Designing a minibinder for the pyrin domain of human AIM2

Target sequence: MESKYKEILLLTGLDNITDEELDRFKFFLSDEFNIATGKLHTANRIQVATLMIQNAGAVSAVMKTIRIFQKLNYMLLAKRLQEEKEK

Starting binder: SKEAKLEFEFLAEAYVIFLPIFEKMLEKEQEKIFELFMEAFEQNLSDKDLKKLKKEIYNEIPERVKKEPGLEKLFNNAFDDFVKAYRKYKSQ

Here is the predicted structure of the unmutated complex.
């Protein structure tokens, strides 16, 4: 159960953003999940996904990730790139 | 994996489809419905199953929200769009 959602968060979300975007994601993450910023500062993408699921559970982690990505306009950007690829 | 990408994209679209209703709800209430989206994607729902799902999702909306004018129309429209998204992503 948890490993499937960790895979969803990593492969479809966190692995597809730059290190700069990850830093911005971590900023919003601390507000959404109430996770100590010290834990997030040095966390790699795998550790971030684990912390989200441990802190809030799989359902909340995925839902909040979608909200954060909407704030970062990442979903819209990815959709535009996909459409260009199909031309 | 392709399946993980499709599930995430479906869930993101479903979330946006339901946003006008979710904005009236507490986060814990939203999560119950979002879990139903996740469960639906993990299955191959028939039209009969989708009618059942419609009732299940509606039942998770709090009475205070259901009583708002036009809520049922918003829900019917959102669920119609949800079914379209579901079929789109499950066909890939």
């Amino acid at each position: 159960m948890e490993s499937k959602y960790k895979e969803i968060l990593l492969l479809t979300g966190l692995d597809n953003i730059t290190d700069e975007e990850l830093d911005r994601f971590k900023f919003f993450l601390s507000d959404e999940f109430n996770i100590a910023t010290g834990k997030l500062h040095t966390a790699n993408r795998i550790q971030v996904a684990t912390l989200m699921i441990q802190n809030a559970g799989a359902v909340s982690a995925v839902m909040k990730t979608i909200r954060i990505f909407q704030k970062l306009n990442y979903m819209l950007l990815a959709k535009r790139l996909q459409e260009e690829k199909e031309k | 994996s392709k399946e993980a990408k499709l599930e995430f994209e479906f869930l993101a679209e479903a979330y946006v489809i339901f946003l006008p209703i979710f904005e009236k709800m507490l986060e814990k209430e939203q999560e119950k419905i979002f879990e139903l989206f996740m469960e639906a994607f993990e299955q191959n729902l028939s039209d009969k199953d989708l009618k059942k799902l419609k009732k299940e999702i509606y039942n998770e909306i709090p009475e205070r929200v259901k009583k708002e004018p036009g809520l049922e129309k918003l829900f019917n429209n959102a669920f119609d769009d949800f079914v379209k998204a579901y079929r789109k992503y499950k066909s890939q």

Every structure and every effect on binding described here is predicted by computer, not measured.

1. What happens with methionine in place of Ala12 and phenylalanine in place of Tyr15 on the binder's first helix, plus glutamate in place of Asp49 on its third? The candidate ranks about level with the starting design, which remains the incumbent. Met12 keeps alanine's contact with target Ile66 and also reaches Leu77 and Arg80. Phe15 still lies against target Met63, Ile66 and Gln70 and adds Arg67, while position 49 has no lasting contact. Packing lost elsewhere may offset the gains.

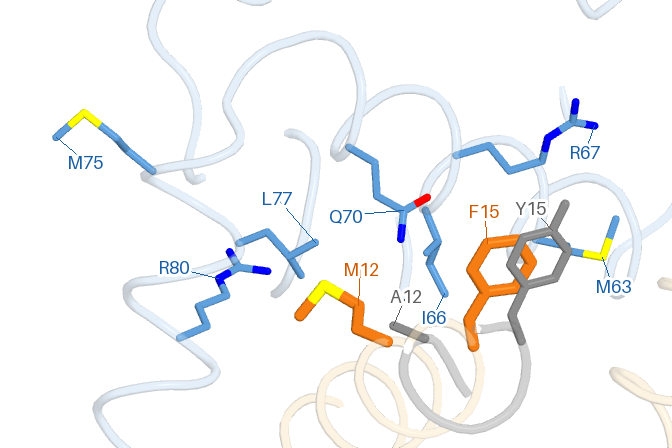
Phenylalanine in place of Tyr15 and methionine in place of Ala12, with old side chains gray, new ones orange and target residues, including Met63, Ile66 and Leu77, blue. Each close-up shows one of several predicted models, with close polar atoms joined by dashes; the description keeps to bonds found in a majority of the models.

2. How does the binder fare with glutamine in place of Leu19 and phenylalanine in place of both Leu71 and Tyr89? It is predicted to bind better and becomes the incumbent. Leu19, on helix 1, has no regular partner on the target, whereas glutamine's amide forms a hydrogen bond with target Gln70. That bond is a plausible cause, but the two helix 5 substitutions, though away from the interface, may contribute.

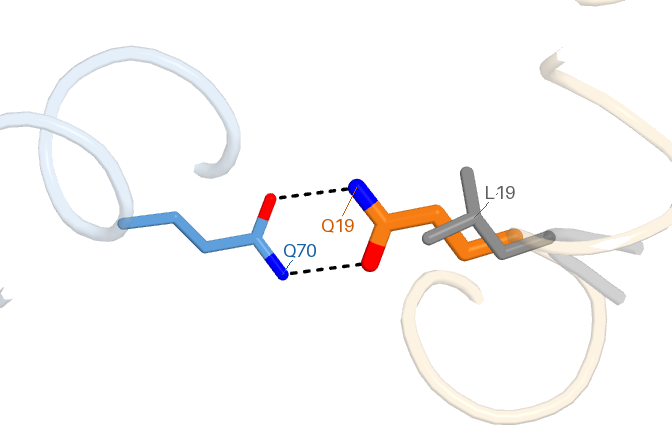
Glutamine in place of Leu19, beside target Gln70.

3. What does glutamine in place of Tyr15 do alone? The predicted effect is strongly negative, and the incumbent stays. Tyrosine's ring rests on target Met63, Ile66 and Gln70, and a flexible polar side chain probably cannot replace that broad surface. The candidate's placement on the target is too uncertain to interpret new contacts.

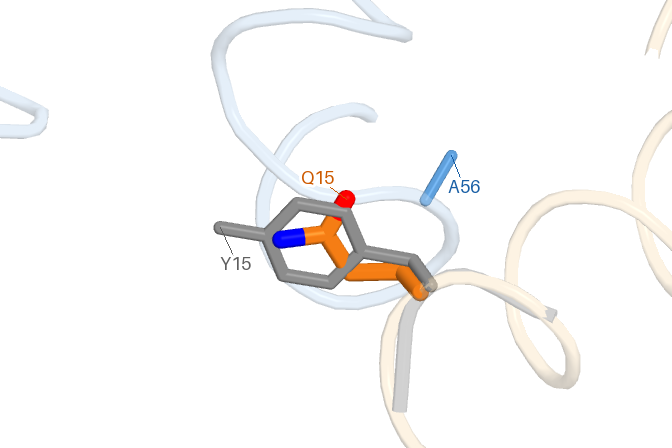
Glutamine in place of Tyr15 near target Ala56, with the old binder superimposed on the new pose.

4. What follows from isoleucine in place of Phe8, phenylalanine in place of Tyr15 and aspartate in place of Glu27? This candidate ranks lower and is dropped. On helix 1, Ile8 retains target Ile8, Thr12 and Ile66 but loses Thr65 and Phe69, while Phe15 keeps tyrosine's partners. On helix 2, the shorter Asp27 holds the salt bridge to target Arg67 but not to Lys64. Binder Gln19 also loses its hydrogen bond. Reduced reach at positions 8 and 27 may be responsible.

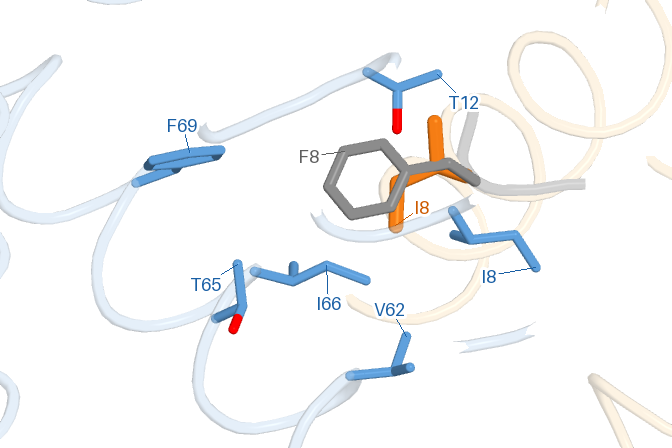
Isoleucine in place of Phe8, among target Ile8, Thr12, Ile66 and Phe69.

5. How does tyrosine in place of Phe34, on helix 2, compare? It is predicted to bind more weakly, so phenylalanine stays. The ring still meets target Val59, Val62 and Met63 but loses Ile66, and binder Gln19 loses its hydrogen bond. Since only a hydroxyl is added, this greasy patch seems to accommodate the extra polar group poorly.

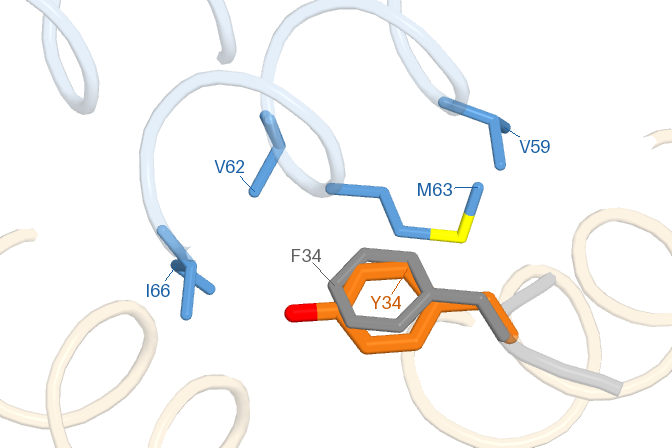
Tyrosine in place of Phe34, with target Val59, Val62, Met63 and Ile66.

6. What comes of glutamine in place of Glu7, methionine in place of Ala12 and glutamate in place of Gln19, all on helix 1? The predicted effect is neutral, and the incumbent holds. Position 7 trades its salt bridge with target Lys4 for a hydrogen bond, Met12 touches target Ile66 as alanine does, and Glu19 only grazes target Gln70. A new hydrogen bond from binder Gln30 to target Arg67 may compensate for the one lost at position 19.

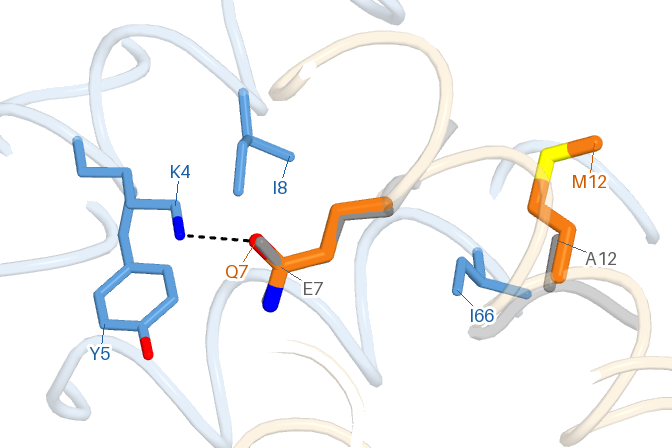
Glutamine in place of Glu7 and methionine in place of Ala12, with target Lys4, Ile8 and Ile66.

7. What about glutamate in place of Ala4, leucine in place of Phe34 and valine in place of Met38? Together they are expected to hurt, and none is kept. Position 4, on helix 1, moves from target Glu7 to Ile8 and Thr12. On helix 2, Leu34 loses target Val62 and Ile66, and Val38 gives up methionine's contacts with target Tyr5, Val59 and Val62. The smaller side chains probably leave this hydrophobic surface underfilled.

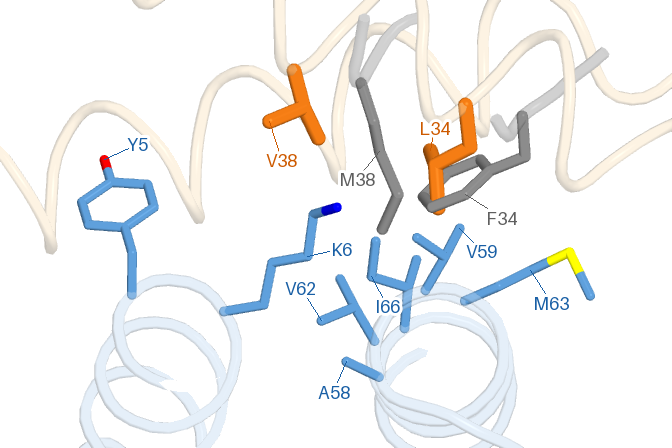
Leucine in place of Phe34 and valine in place of Met38, with target Tyr5, Val59, Val62 and Ile66.

8. Where do methionine in place of Glu7, glutamine in place of Tyr15 and glutamate in place of Met38 leave the design? It is predicted to bind worse and is set aside. Met7 touches target Lys4 and Ile8 but cannot form the salt bridge. Gln15 hydrogen-bonds to the backbone of target Met63 but loses Gln70, and Glu38 keeps target Tyr5 without Val59 or Val62. Lost nonpolar packing at positions 15 and 38 is a likely cost.

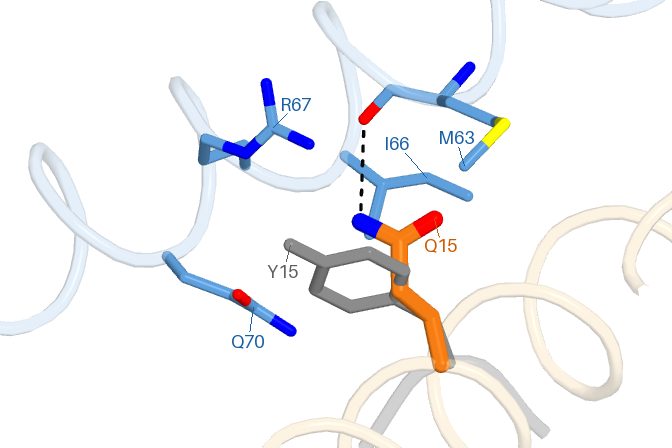
Glutamine in place of Tyr15, with target Met63, Ile66, Arg67 and Gln70.

9. What is the effect of valine in place of Glu7 by itself? The candidate is predicted to bind more tightly and takes over as incumbent. Glutamate's salt bridge to target Lys4 and contact with Ile8 give way to packing against Leu9. Binder Ala4 gains target Thr12, while binder Phe8 loses target Ile8 and Thr12. A nonpolar contact with Leu9, together with these adjustments, appears to be worth more than the charge pair.

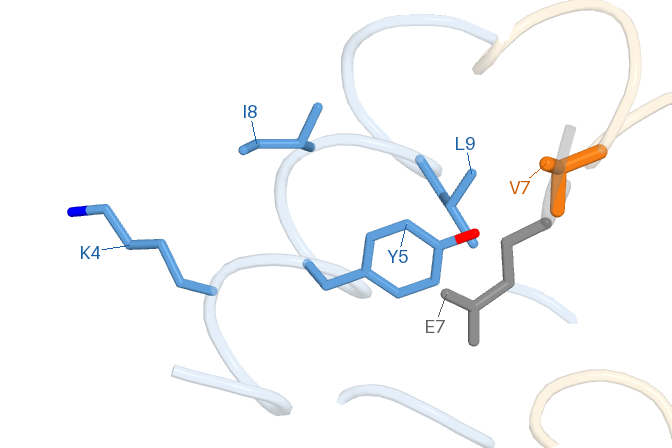
Valine in place of Glu7, with target Lys4, Tyr5, Ile8 and Leu9.

10. How do threonine in place of Lys5, methionine in place of Glu35 and glutamine in place of Met38 perform? The predicted effect is negative, leaving the incumbent unchanged. Thr5 gives helix 1 firmer contact with target Thr12 and reaches Lys87. On helix 2, Met35 nearly loses target Val59, and Gln38 leaves target Lys6, Val59 and Val62 to hydrogen-bond with Tyr5. The whole binder shifts, so the cause is hard to localize.

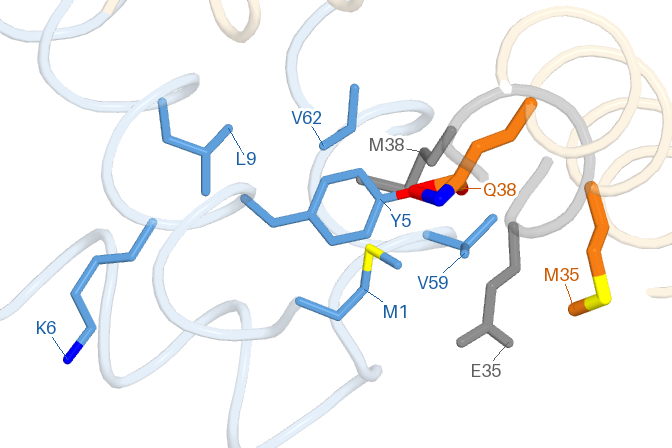
Glutamine in place of Met38 and methionine in place of Glu35, with target Tyr5, Val59 and Val62.

11. What results from isoleucine in place of Phe34, histidine in place of Glu35 and valine in place of Glu42, all on helix 2? The candidate ranks far lower and is discarded. Ile34 keeps target Met63 but loses Val62 and Ile66. His35 retains target Val59 and adds Met1, and Val42 stays on target Tyr5. Removing the ring is the likeliest cost, though binder Ala12 and Tyr15 also lose contacts.

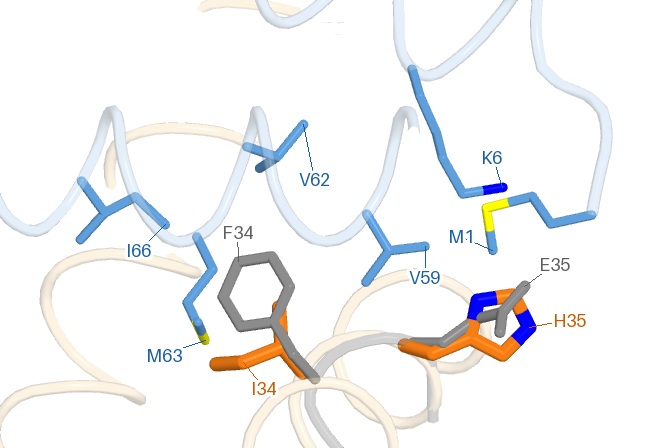
Isoleucine in place of Phe34 and histidine in place of Glu35, with target Met1, Val59, Met63 and Ile66.

12. What happens with serine in place of Ala4, methionine in place of Ala12 and aspartate in place of Ser46? This candidate ranks slightly higher, and all three are carried forward. Positions 4 and 12 keep their respective target partners, Thr12 and Ile66, and position 46 sits in a loop off the interface. The contacts do not explain the small gain.

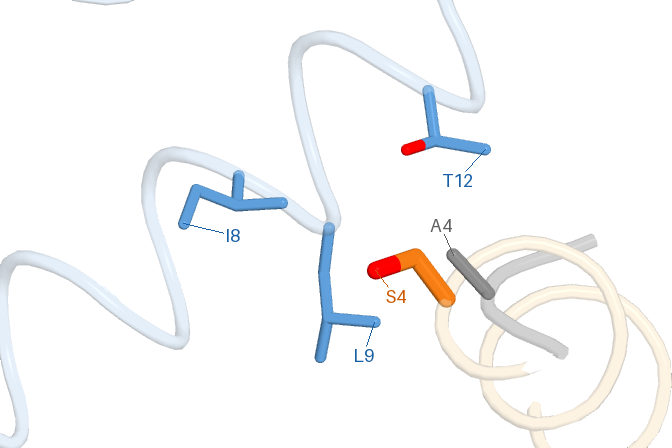
Serine in place of Ala4, with target Ile8, Leu9 and Thr12.

13. How does the design respond to lysine in place of Ser4, phenylalanine in place of Tyr15 and alanine in place of Phe37? It is predicted to bind much more weakly, so the incumbent remains. Lys4 leaves target Thr12 for a salt bridge with target Glu7, Phe15 loses target Met63, and binder Gln19 loses its hydrogen bond. Phe37, on helix 2, has no lasting target contact, but its ring may support the binder's own fold.

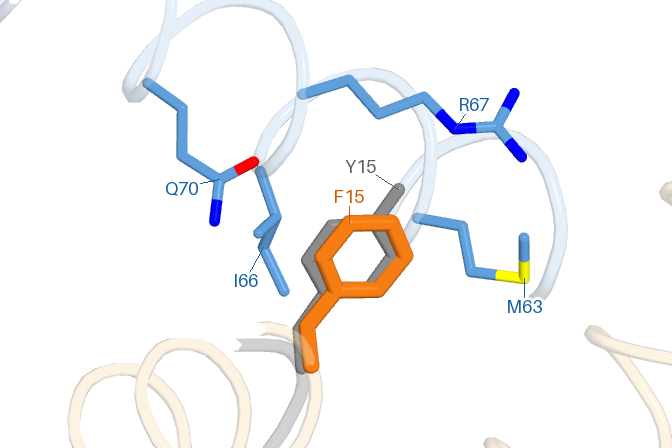
Phenylalanine in place of Tyr15, with target Met63, Ile66, Arg67 and Gln70.

14. What about phenylalanine in place of Val7, with glutamate in place of both Asp49 and Lys55? Predicted binding is about the same, and the candidate is not adopted. Phe7 keeps target Leu9 and adds Tyr5, while the helix 3 glutamates lie off the interface. The larger ring seems to fit without adding a clear benefit.

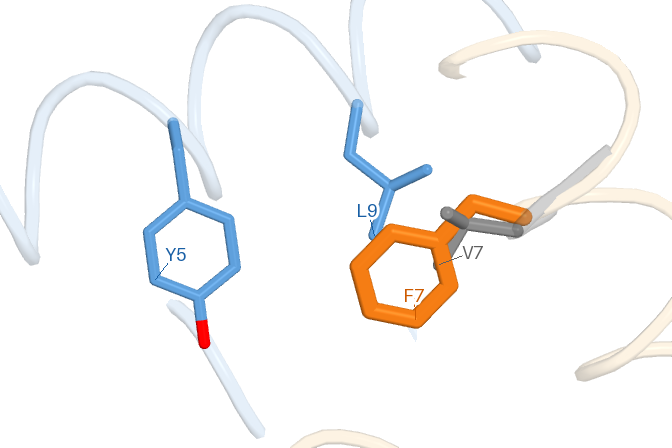
Phenylalanine in place of Val7, with target Tyr5 and Leu9.

15. And phenylalanine in place of Val7 with glutamate in place of both Asp47 and Lys48? Again the predicted effect is neutral, and valine stays. Phe7 spans target Tyr5 and Leu9, though binder Glu42 loses its packing against Tyr5. Neither helix 3 position engages the target before or after. This supports the reading that valine already supplies enough nonpolar surface.

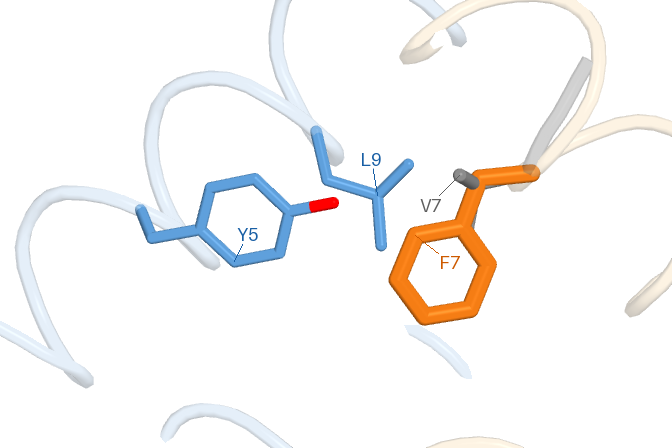
Target Tyr5 and Leu9, beside phenylalanine in place of binder Val7.

16. What follows from glutamine in place of Val7, serine in place of Asp46 and glutamate in place of Lys73? The set is expected to hurt and is dropped. Gln7 touches target Ile8 instead of Leu9, and binder Ser4 loses target Thr12. The loop and helix 5 substitutions make no regular target contact, which points, without proof, to the polar side chain at position 7.

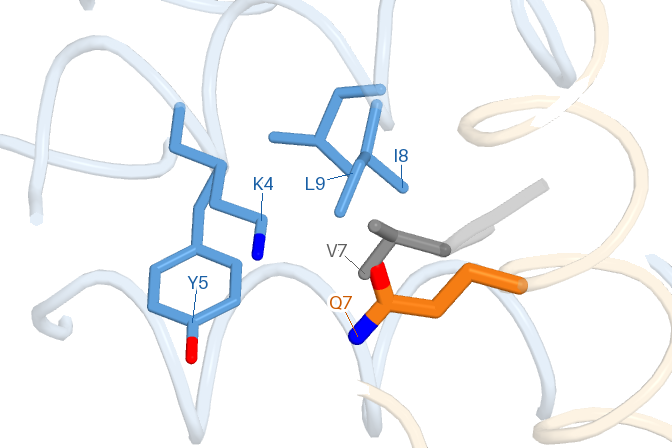
Glutamine in place of Val7, with target Lys4, Tyr5, Ile8 and Leu9.

17. How do phenylalanine in place of Leu11, isoleucine in place of Glu35 and methionine in place of Glu42 fare? The candidate is predicted to bind far worse, and the incumbent stands. On helix 1, Phe11 settles against target Leu9, which leucine only brushes. Ile35 loses target Val59, while Met42 keeps target Tyr5. Binder Phe8 and Tyr15 lose target Ile66 and Met63 respectively, suggesting that the combination disturbs the central packing.

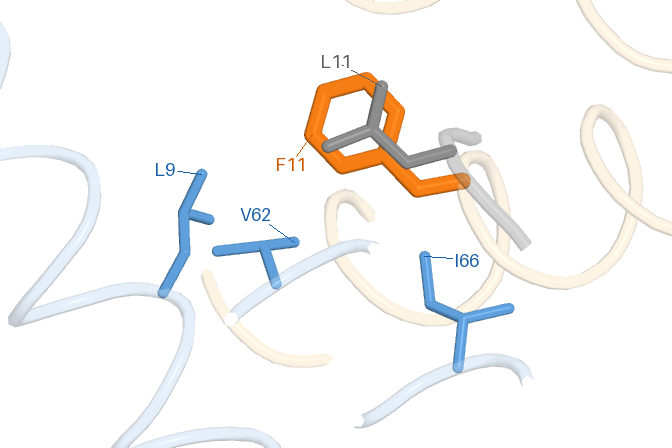
Phenylalanine in place of Leu11, with target Leu9, Val62 and Ile66.

18. What comes of phenylalanine in place of Tyr15, valine in place of Ala40 and alanine in place of Asn77? The ranking is essentially unchanged, and the incumbent is retained. Phe15 covers target Met63, Ile66, Arg67 and Gln70 just as tyrosine does, and the other sites, on helices 2 and 5, lie outside the interface. The ring seems to matter more than its hydroxyl.

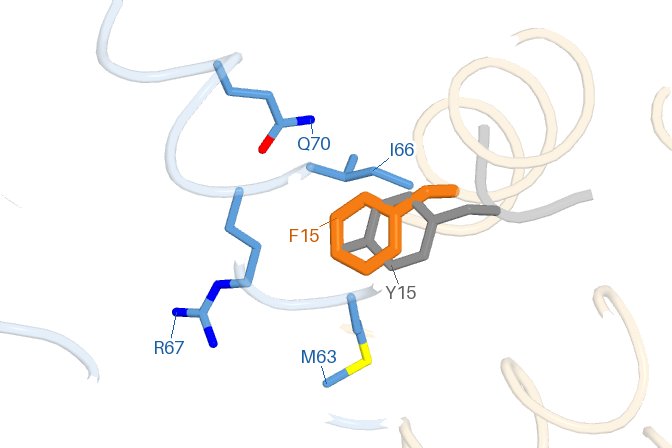
Phenylalanine in place of Tyr15, against target Met63, Ile66, Arg67 and Gln70.

The best design overall is candidate 12, which ranks far higher than the start, with moderate confidence in its predicted interface. It carries Ser4, Val7, Met12, Gln19, Asp46, Phe71 and Phe89.

Final sequence: SKESKLVFEFLMEAYVIFQPIFEKMLEKEQEKIFELFMEAFEQNLDDKDLKKLKKEIYNEIPERVKKEPGFEKLFNNAFDDFVKAYRKFKSQ

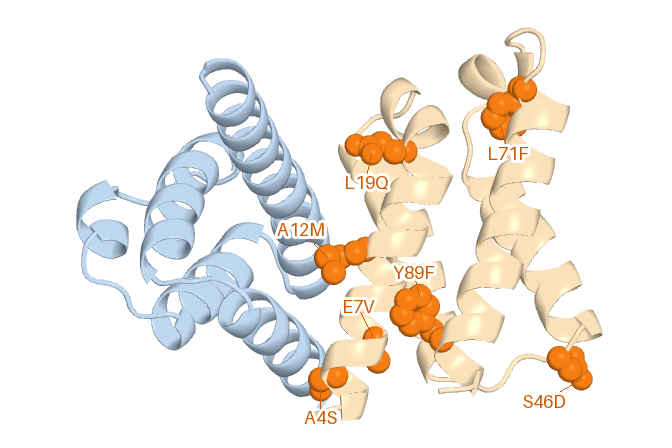
The final complex, with the target pale blue, the binder pale orange and side chains that differ from the start as orange spheres.

The predictions favor a binder whose first two helices cover the target's hydrophobic surface around Val59, Val62, Met63 and Ile66. Aromatic rings carry the center: phenylalanine at binder positions 8 and 34, and tyrosine or, in some combinations, phenylalanine at 15. Beside them, the favored choices are a long nonpolar methionine at 38 and a hydrophobic residue at 7 that meets target Leu9, for which valine suffices. Polar contacts line the edge, with binder Gln19 bonding to target Gln70, binder Glu27 pairing with target Lys64 and Arg67, and binder Glu31 bonding to target Ser60.

Single substitutions argue against glutamine at 15, tyrosine at 34 and glutamate at 7. Less directly, combined ones argue against smaller side chains at 8, 27, 34 or 37, short or polar ones at 38, a ring at 11, and replacing Glu35. Extra contacts alone do not ensure better predicted binding, especially when the central packing is lost.